# Antibody Fv variants against MalT

The target was the ATP-dependent transcriptional activator MalT from Pseudomonadota.

Target sequence: MPELIRTSPLTQREWQVLGLIYSGYSNDQIAGELAVAATTIKTHIRNLYQKLGVAHRQEAVQQAQRLLQMMGYGA

Starting Fv, numbered sequentially along each chain: VH: QVQLVQSGAEVKKPGASVKVSCKAFGYTFTLLALHWVRQAPGQGLEWVGWILPMIGMTRYAQKFQGRVTMTRDTSISTAYMELSRLRSDDTAVYYCARQDLEIQSINMEYWGQGTMVTVSS VL: DIQMTQSPSSVSASVGDRVTIACQASQSISDYLNWYQQRPGKAPQLLIYKASSLYSGVPSRFSGSGSGTDFTLTINSLQPEDFATYYCQQYYSRPFTFGGGTKLEIK

The predicted pose of the binder on its target:
Amino acid sequence: MPELIRTSPLTQREWQVLGLIYSGYSNDQIAGELAVAATTIKTHIRNLYQKLGVAHRQEAVQQAQRLLQMMGYGA
Amino acid sequence: QVQLVQSGAEVKKPGASVKVSCKAFGYTFTLLALHWVRQAPGQGLEWVGWILPMIGMTRYAQKFQGRVTMTRDTSISTAYMELSRLRSDDTAVYYCARQDLEIQSINMEYWGQGTMVTVSS
Amino acid sequence: DIQMTQSPSSVSASVGDRVTIACQASQSISDYLNWYQQRPGKAPQLLIYKASSLYSGVPSRFSGSGSGTDFTLTINSLQPEDFATYYCQQYYSRPFTFGGGTKLEIK
């Protein structure tokens, strides 16, 4: 999707995972922080990247910024 | 480009509260964790906690749990740290800091100038 | 909480010397360790992340090594601008604790 915009809204958990990814947490650290298995986090990250239409972390950063701007969450 | 500007020095009595602000410039405030770290005079660095501004999620060091509250106002790209029931050993410079996005690890690359909080009778 | 023990607490050395600073964690933290430099009156600056990765713009005379519980920061050929206090920090688990610091004085 050239636009992030066609993804369904992120769930609360997906926003938590996104925020932790960009705050430098590893998958294992996210799993510990949210009390879930590391394999569950890998699945969430894969699904999250698919919703954002990206394959890599740096692309995900850019699309997350666009999503936040579209939703009205500041600069 | 990236700049964190903190509120000015505070002098407080024991038992009072203090609220330090940290205004962000030059980046998308909502995406990145903002950490708070303090340093007592002549002493080392102590991590206080962090906030994820987009959703307001916070995590505090256990030592401060119940006395610290971290908040933000996304409309003005500003984070706040409030510490209540102040004691003399809360006297410190309080820093806000954010990490570098290009590094895939937790780090503190950009720091505010610090806010001196003095707690004395 | 994971305790970070730095040694020595202070060191005095001459320009051109090689200085080694140790940092020990109370439990394994893998390579989840940062090093910071703090010059007097200034906020800390990131030197090393992930135990051994040199942050952009940091001179190559700085290097980090170690994993698990034992870590070192090495300054090869000490320069006058290296007068500062150095802190390690673990980021393996909250709270993200710092070592007590090592004050480097250039004689």
């Amino acid at each position: 999707m050239p636009e992030l915009i066609r993804t369904s809204p992120l769930t609360q958990r997906e926003w938590q995972v996104l925020g932790l990814i960009y705050s430098g947490y590893s998958n294992d650290q996210i799993a510990g922080e949210l009390a879930v298995a590391a394999t569950t986090i890998k699945t969430h990250i894969r699904n999250l990247y698919q919703k954002l239409g990206v394959a890599h972390r740096q692309e995900a950063v850019q699309q997350a910024q666009r999503l936040l701007q579209m939703m009205g969450y500041g600069a | 480009q990236v700049q964190l500007v903190q509120s000015g020095a505070e002098v407080k009595k024991p038992g009072a509260s203090v609220k330090v602000s940290c205004k962000a410039f030059g980046y998308t405030f909502t995406l990145l964790a903002l950490h708070w770290v303090r340093q007592a005079p002549g002493q080392g660095l102590e991590w206080v906690g962090w906030i994820l501004p987009m959703i307001g999620m916070t995590r505090y060091a256990q030592k401060f749990q119940g006395r610290v509250t971290m908040t933000r106002d996304t409309s003005i790209s500003t984070a706040y740290m409030e510490l209540s029931r102040l004691r003399s050993d809360d006297t410190a410079v309080y820093y806000c800091a954010r990490q570098d996005l290009e590094i895939q690890s937790i780090n503190m690359e950009y720091w505010g100038q610090g806010t001196m909080v003095t707690v004395s009778s | 909480d994971i305790q970070m023990t730095q040694s020595p607490s202070s060191v005095s050395a001459s320009v051109g010397d090689r200085v080694t600073i140790a940092c020990q964690a109370s439990q394994s933290i893998s390579d989840y360790l940062n090093w910071y430099q703090q010059r007097p009156g200034k906020a800390p600056q990131l030197l090393i992340y992930k135990a051994s990765s040199l942050y952009s713009g940091v001179p190559s005379r700085f290097s980090g090594s170690g994993s698990g519980t034992d870590f070192t920061l090495t300054i090869n050929s000490l320069q006058p601008e290296d007068f500062a206090t150095y802190y390690c920090q673990q980021y393996y688990s909250r709270p993200f604790t710092f070592g007590g610091g090592t004050k480097l004085e250039i004689k």

All structures and effects on binding described here were predicted computationally, and none was measured in the laboratory.

## 1. Heavy I106L/light Y91R

Heavy I106L/light Y91R ranked far worse than the starting design. Heavy I106, in CDR-H3, had rested against target G24 and Y25 and shared a backbone hydrogen bond with G24, while the backbone of light Y91, in CDR-L3, had bonded to target Q29. The variant could not be placed reliably on the target, and the effects of altered branching and added charge could not be separated.

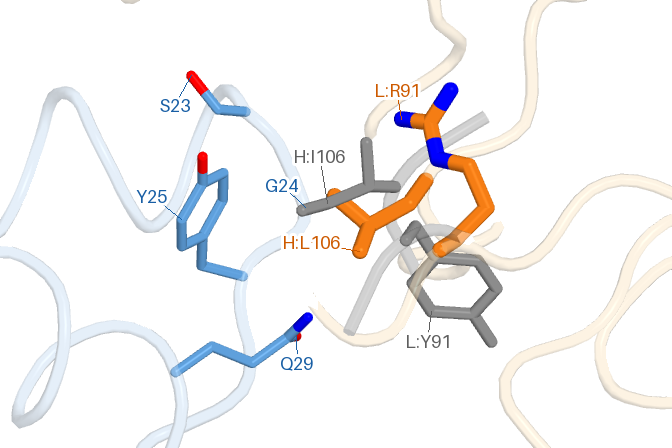
Heavy I106L/light Y91R near target G24, Y25 and Q29, with old side chains in gray, new ones in orange and target residues in blue. The close-ups each come from a single predicted structure, whose polar contacts are dashed; some don't hold up in repeat predictions, and the text doesn't count them.

## 2. Heavy I106W

On its own, heavy I106W ranked far worse than the starting design. No dependable binding geometry emerged. The large indole ring may not have fitted where isoleucine had allowed the loop backbone to approach target G24.

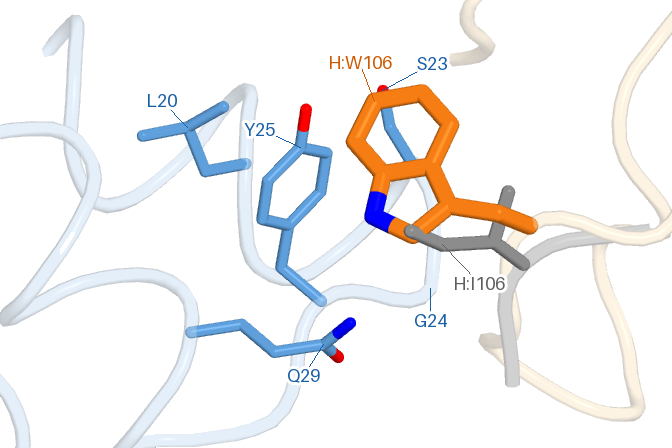
Heavy I106W laid onto the earlier design's pose, near target S23, G24 and Y25.

## 3. Heavy L52H/M54Y

The CDR-H2 pair heavy L52H/M54Y ranked far worse than the starting design. Heavy L52 had lain against target G19, and heavy M54 against target W15 and L68. Rigid, more polar rings may have suited this nonpolar patch poorly, but the predicted complex was too uncertain to implicate either mutation.

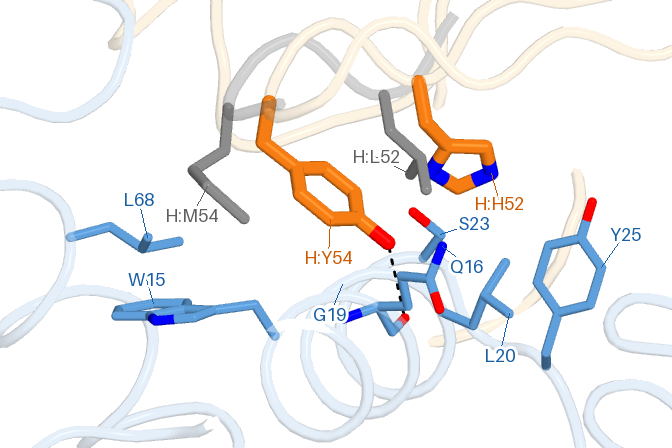
Heavy L52H/M54Y with target W15, G19, L20 and L68.

## 4. Heavy A33H

With heavy A33H, the Fv ranked worse than the starting design. This CDR-H1 position kept its backbone hydrogen bond to target S23, and histidine added packing against target S23 and Y25. Crowding, or the cost of burying a polar ring, may have outweighed the extra contact.

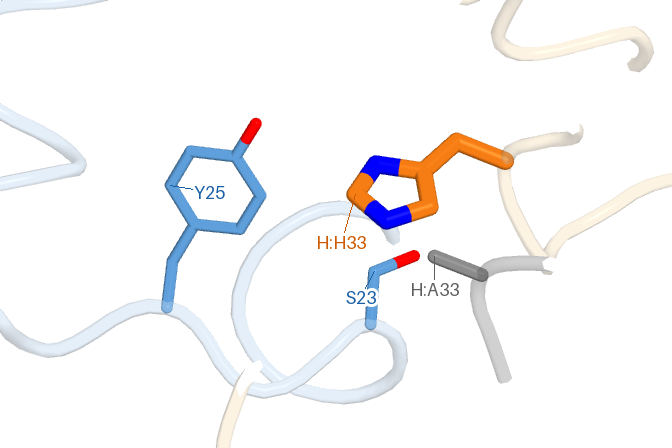
Heavy A33H beside target S23 and Y25.

## 5. Heavy I55F

Heavy I55F ranked far worse than the starting design. The CDR-H2 isoleucine had contacted target Q16. With the larger phenylalanine, the Fv had no reliable placement, leaving no new contacts to explain the decline.

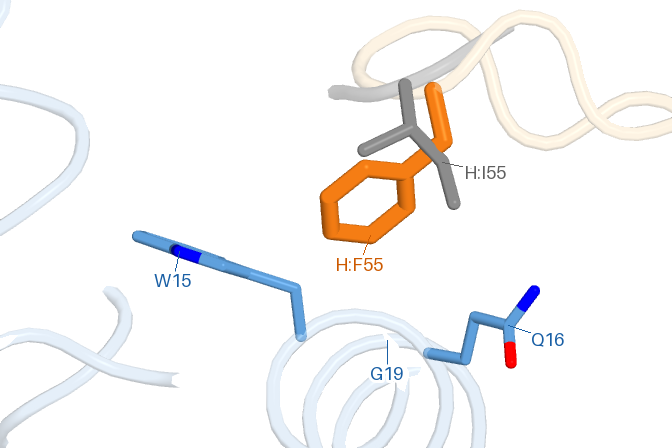
Heavy I55F beside target W15, Q16 and G19.

## 6. Heavy E109A/light Y92N

Heavy E109A/light Y92N ranked better than the starting design and became the running best. Heavy position 109, in CDR-H3, had no persistent target contact before or after losing its charge. The backbone of light Y92, in CDR-L3, had hydrogen-bonded to target Q29, which the asparagine only grazed. These contacts did not explain the gain, and neither mutation could be credited alone.

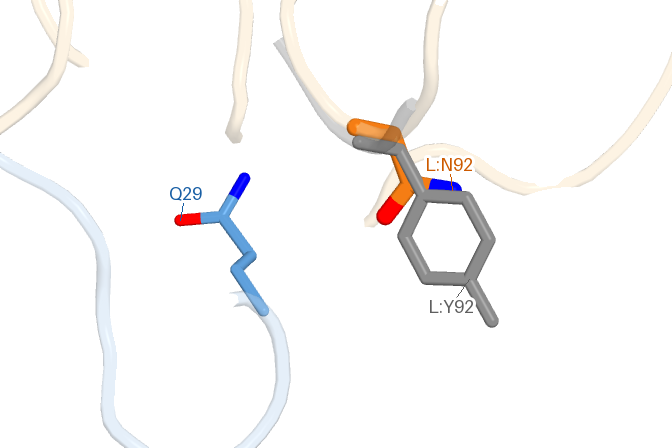
Light Y92N beside target Q29.

## 7. Heavy I55F/light Y32T

Heavy I55F/light Y32T ranked about level with the running best and was not retained. Heavy F55 kept the contact with target Q16 and also reached target W15, whereas the short threonine in CDR-L1 lost the tyrosine's packing against target Q29. A gain may have offset a loss. The contrast with variant 5 suggested that tolerance of heavy F55 depended on the rest of the Fv.

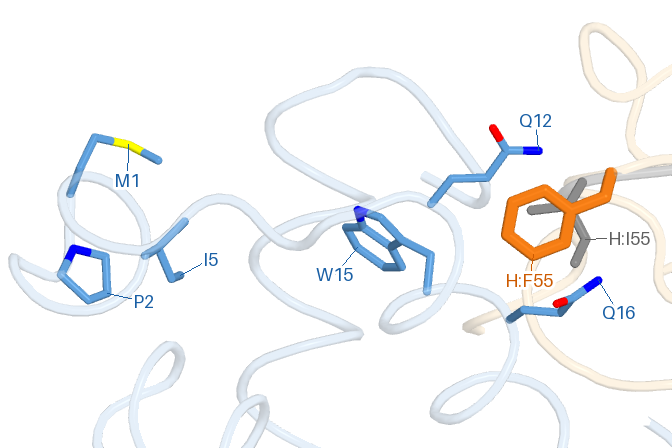
Heavy I55F with target Q12, W15, Q16 and residues near the target's N terminus.

## 8. Heavy L32F/I106D

Combining heavy L32F/I106D gave a variant that ranked far worse than the running best. Heavy L32, in CDR-H1, had contacted target Y22, and heavy I106 had covered target G24 and Y25; the new arrangement was uncertain. A carboxylate in place of nonpolar packing was a plausible cause, consistent with variants 1 and 2, although heavy F32 may have contributed.

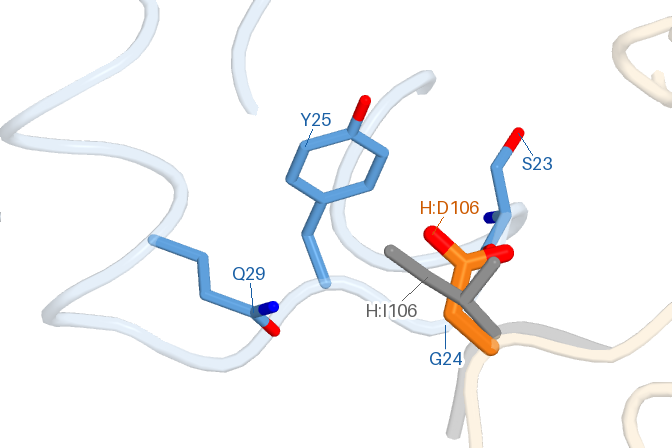
Heavy I106D laid onto the earlier design's pose, near target G24, Y25 and Q29.

## 9. Heavy M54I/light N92Y

The ranking was essentially unchanged by heavy M54I/light N92Y, so the running best stood. Heavy I54 preserved contact with target W15 and added packing and a backbone hydrogen bond to target Y73. The restored light Y92 regained its backbone bond to target Q29. These additions brought no clear net benefit, for reasons the contacts did not reveal.

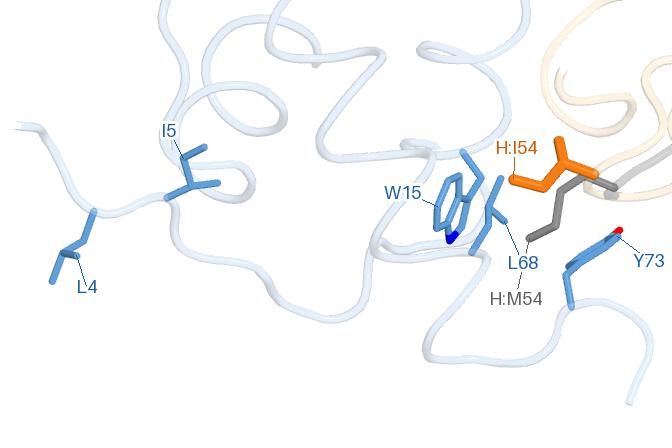
Heavy M54I with target W15, L68 and Y73.

## 10. Heavy L31Q/light R94N

Heavy L31Q/light R94N ranked worse than the running best. Heavy L31, in CDR-H1, had nestled among target W15, Y22, A64 and L68, whereas glutamine lay against target Y73 in a shifted pose. In CDR-L3, light N94 offered target E33 a hydrogen bond in place of arginine's packing and salt bridge. Heavy A33 lost its backbone bond to target S23, while heavy M54 gained contact with target G19. Lost hydrophobic burial, lost charge pairing or both probably accounted for the decline.

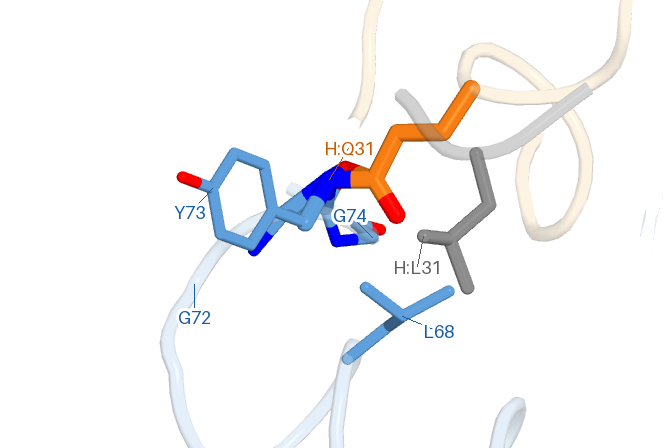
Heavy L31Q near target L68, G72, Y73 and G74, with the old binder laid onto the new pose.

## 11. Heavy M54A/S105V

Heavy M54A/S105V ranked on a par with the running best and was not carried forward. Shortening heavy M54 removed its packing against target W15 and left a glancing contact with target P2. In CDR-H3, heavy S105 had skimmed target G24, and valine skimmed target S23 as well. Heavy L31 gained contact with target G19. The methionine thus appeared dispensable, at least in this combination.

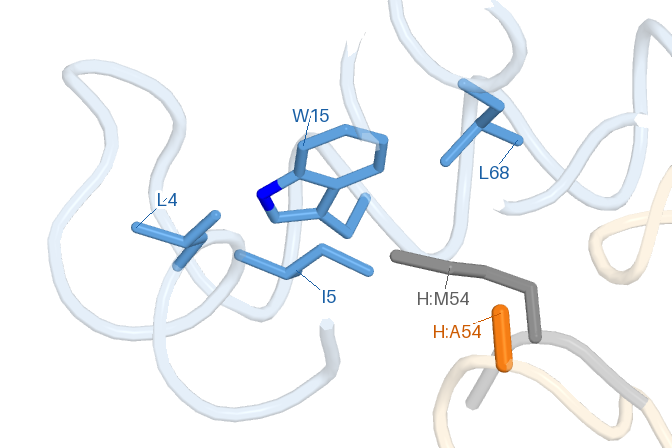
Heavy M54A with target L4, I5, W15 and L68.

## 12. Heavy L32D/L52I

The pair heavy L32D/L52I ranked better and replaced the running best. Heavy D32 lay against target Y22 as leucine had, and heavy I52 retained contact with target G19 but not L20. Elsewhere, heavy T30 reached target Y22, and heavy M54 lost its packing against target W15. The β-branched isoleucine may have fitted better over the target glycine, though this comparison did not separate the mutations.

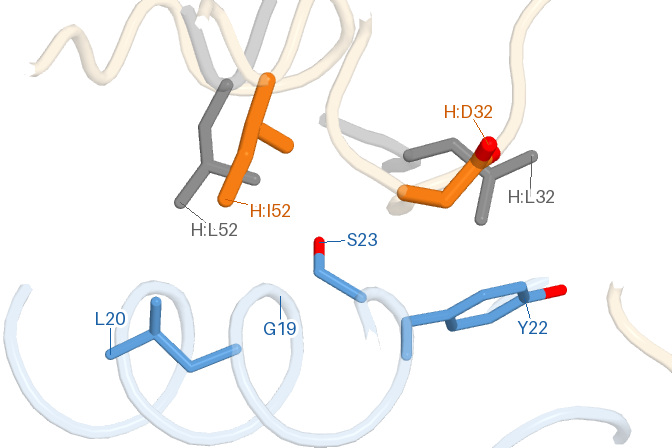
Heavy L32D/L52I with target G19, L20, Y22 and S23.

## 13. Heavy D32L

The reversion heavy D32L ranked better and became the running best. Contact with target Y22 persisted, and leucine probably suited the aromatic ring better than a charged side chain. Heavy L31 gained a backbone hydrogen bond to target S23, and heavy M54 again met target W15 and L68. Heavy T30 and Q99 lost their respective packing and hydrogen bond with target Y22, and heavy I106 lost its backbone bond to target G24. Only heavy L52I now distinguished this design from variant 6, which isolated that mutation as favorable.

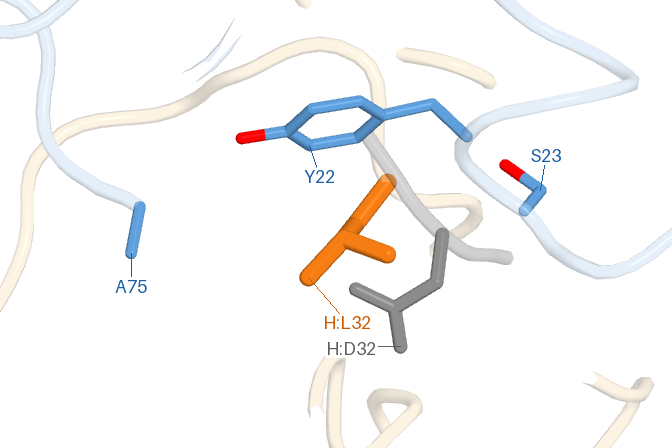
Heavy D32L beside target Y22, S23 and A75.

## 14. Heavy I106F

Against the running best, heavy I106F ranked far worse. Phenylalanine recovered the backbone hydrogen bond with target G24 but gave up packing against target Y25. Hydrogen bonds from heavy Q99 to the target S23 backbone and from the light N92 backbone to target Q29 also disappeared. As with earlier replacements here, isoleucine's particular shape seemed to matter more than hydrophobicity alone.

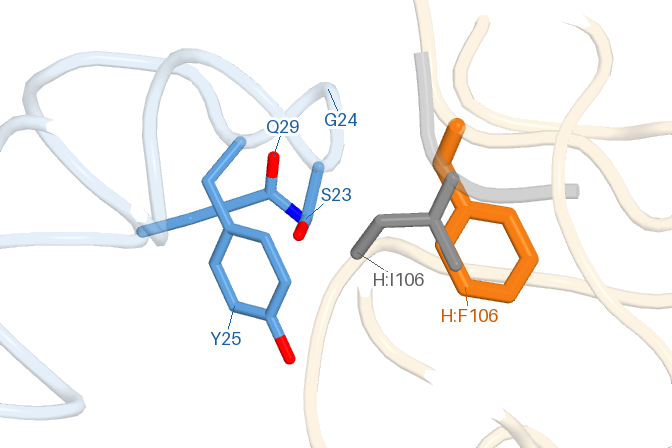
Heavy I106F with target S23, G24, Y25 and Q29.

## 15. Light N92Q

Light N92Q ranked about the same as the running best and was not kept. Both residues hydrogen-bonded to target Q29 through their backbone, which probably explained why a longer amide side chain made little difference.

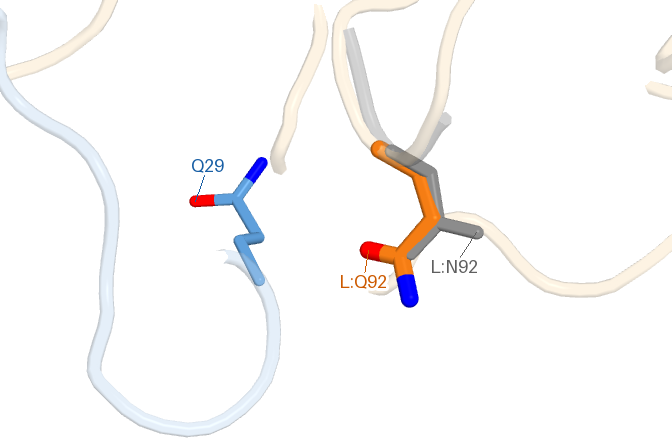
Light N92Q beside target Q29.

## Overall best design and target preferences

Variant 13, carrying heavy L52I/E109A and light Y92N, was the overall best. It ranked far better than the starting design, and its interface was predicted with confidence.

Final Fv: VH: QVQLVQSGAEVKKPGASVKVSCKAFGYTFTLLALHWVRQAPGQGLEWVGWIIPMIGMTRYAQKFQGRVTMTRDTSISTAYMELSRLRSDDTAVYYCARQDLEIQSINMAYWGQGTMVTVSS VL: DIQMTQSPSSVSASVGDRVTIACQASQSISDYLNWYQQRPGKAPQLLIYKASSLYSGVPSRFSGSGSGTDFTLTINSLQPEDFATYYCQQYNSRPFTFGGGTKLEIK

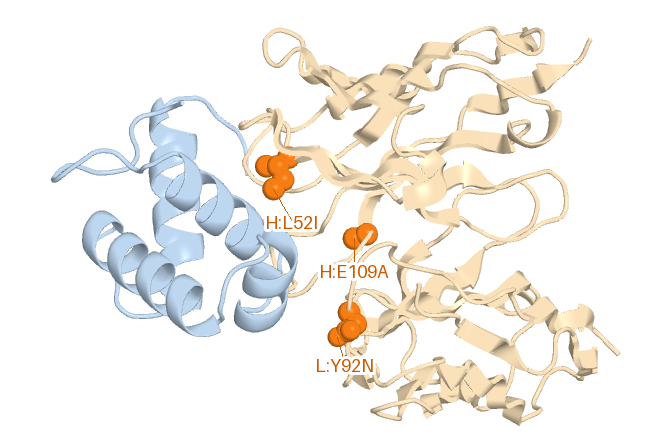
The final complex, with the target in pale blue, the binder in pale orange and side chains that differ from the start as orange spheres.

The predictions favored aliphatic side chains against the target helix bearing W15, G19 and Y22: leucine at heavy 31 and 32, and isoleucine at heavy 52. Beside target S23, alanine was preferred to histidine at heavy 33. Heavy I106 and W50 covered target Y25, and every variant replacing that isoleucine ranked far worse. Polar contacts completed the modelled interface, with heavy Q99 at target S23, light Y32 at target S26, the light 91 and 92 backbones at target Q29, and heavy R59 and light R94 paired with target E33. Heavy W50, R59 and Q99 were never varied, while heavy 54 and light 92 tolerated several residues.

The predictions argued against aromatic rings at heavy 106 and aspartate at heavy 32, and phenylalanine at heavy 55 was risky depending on background. On the weaker evidence of paired mutations, they also disfavored polar residues at heavy 31 or 52 and removal of the positive charge at light 94.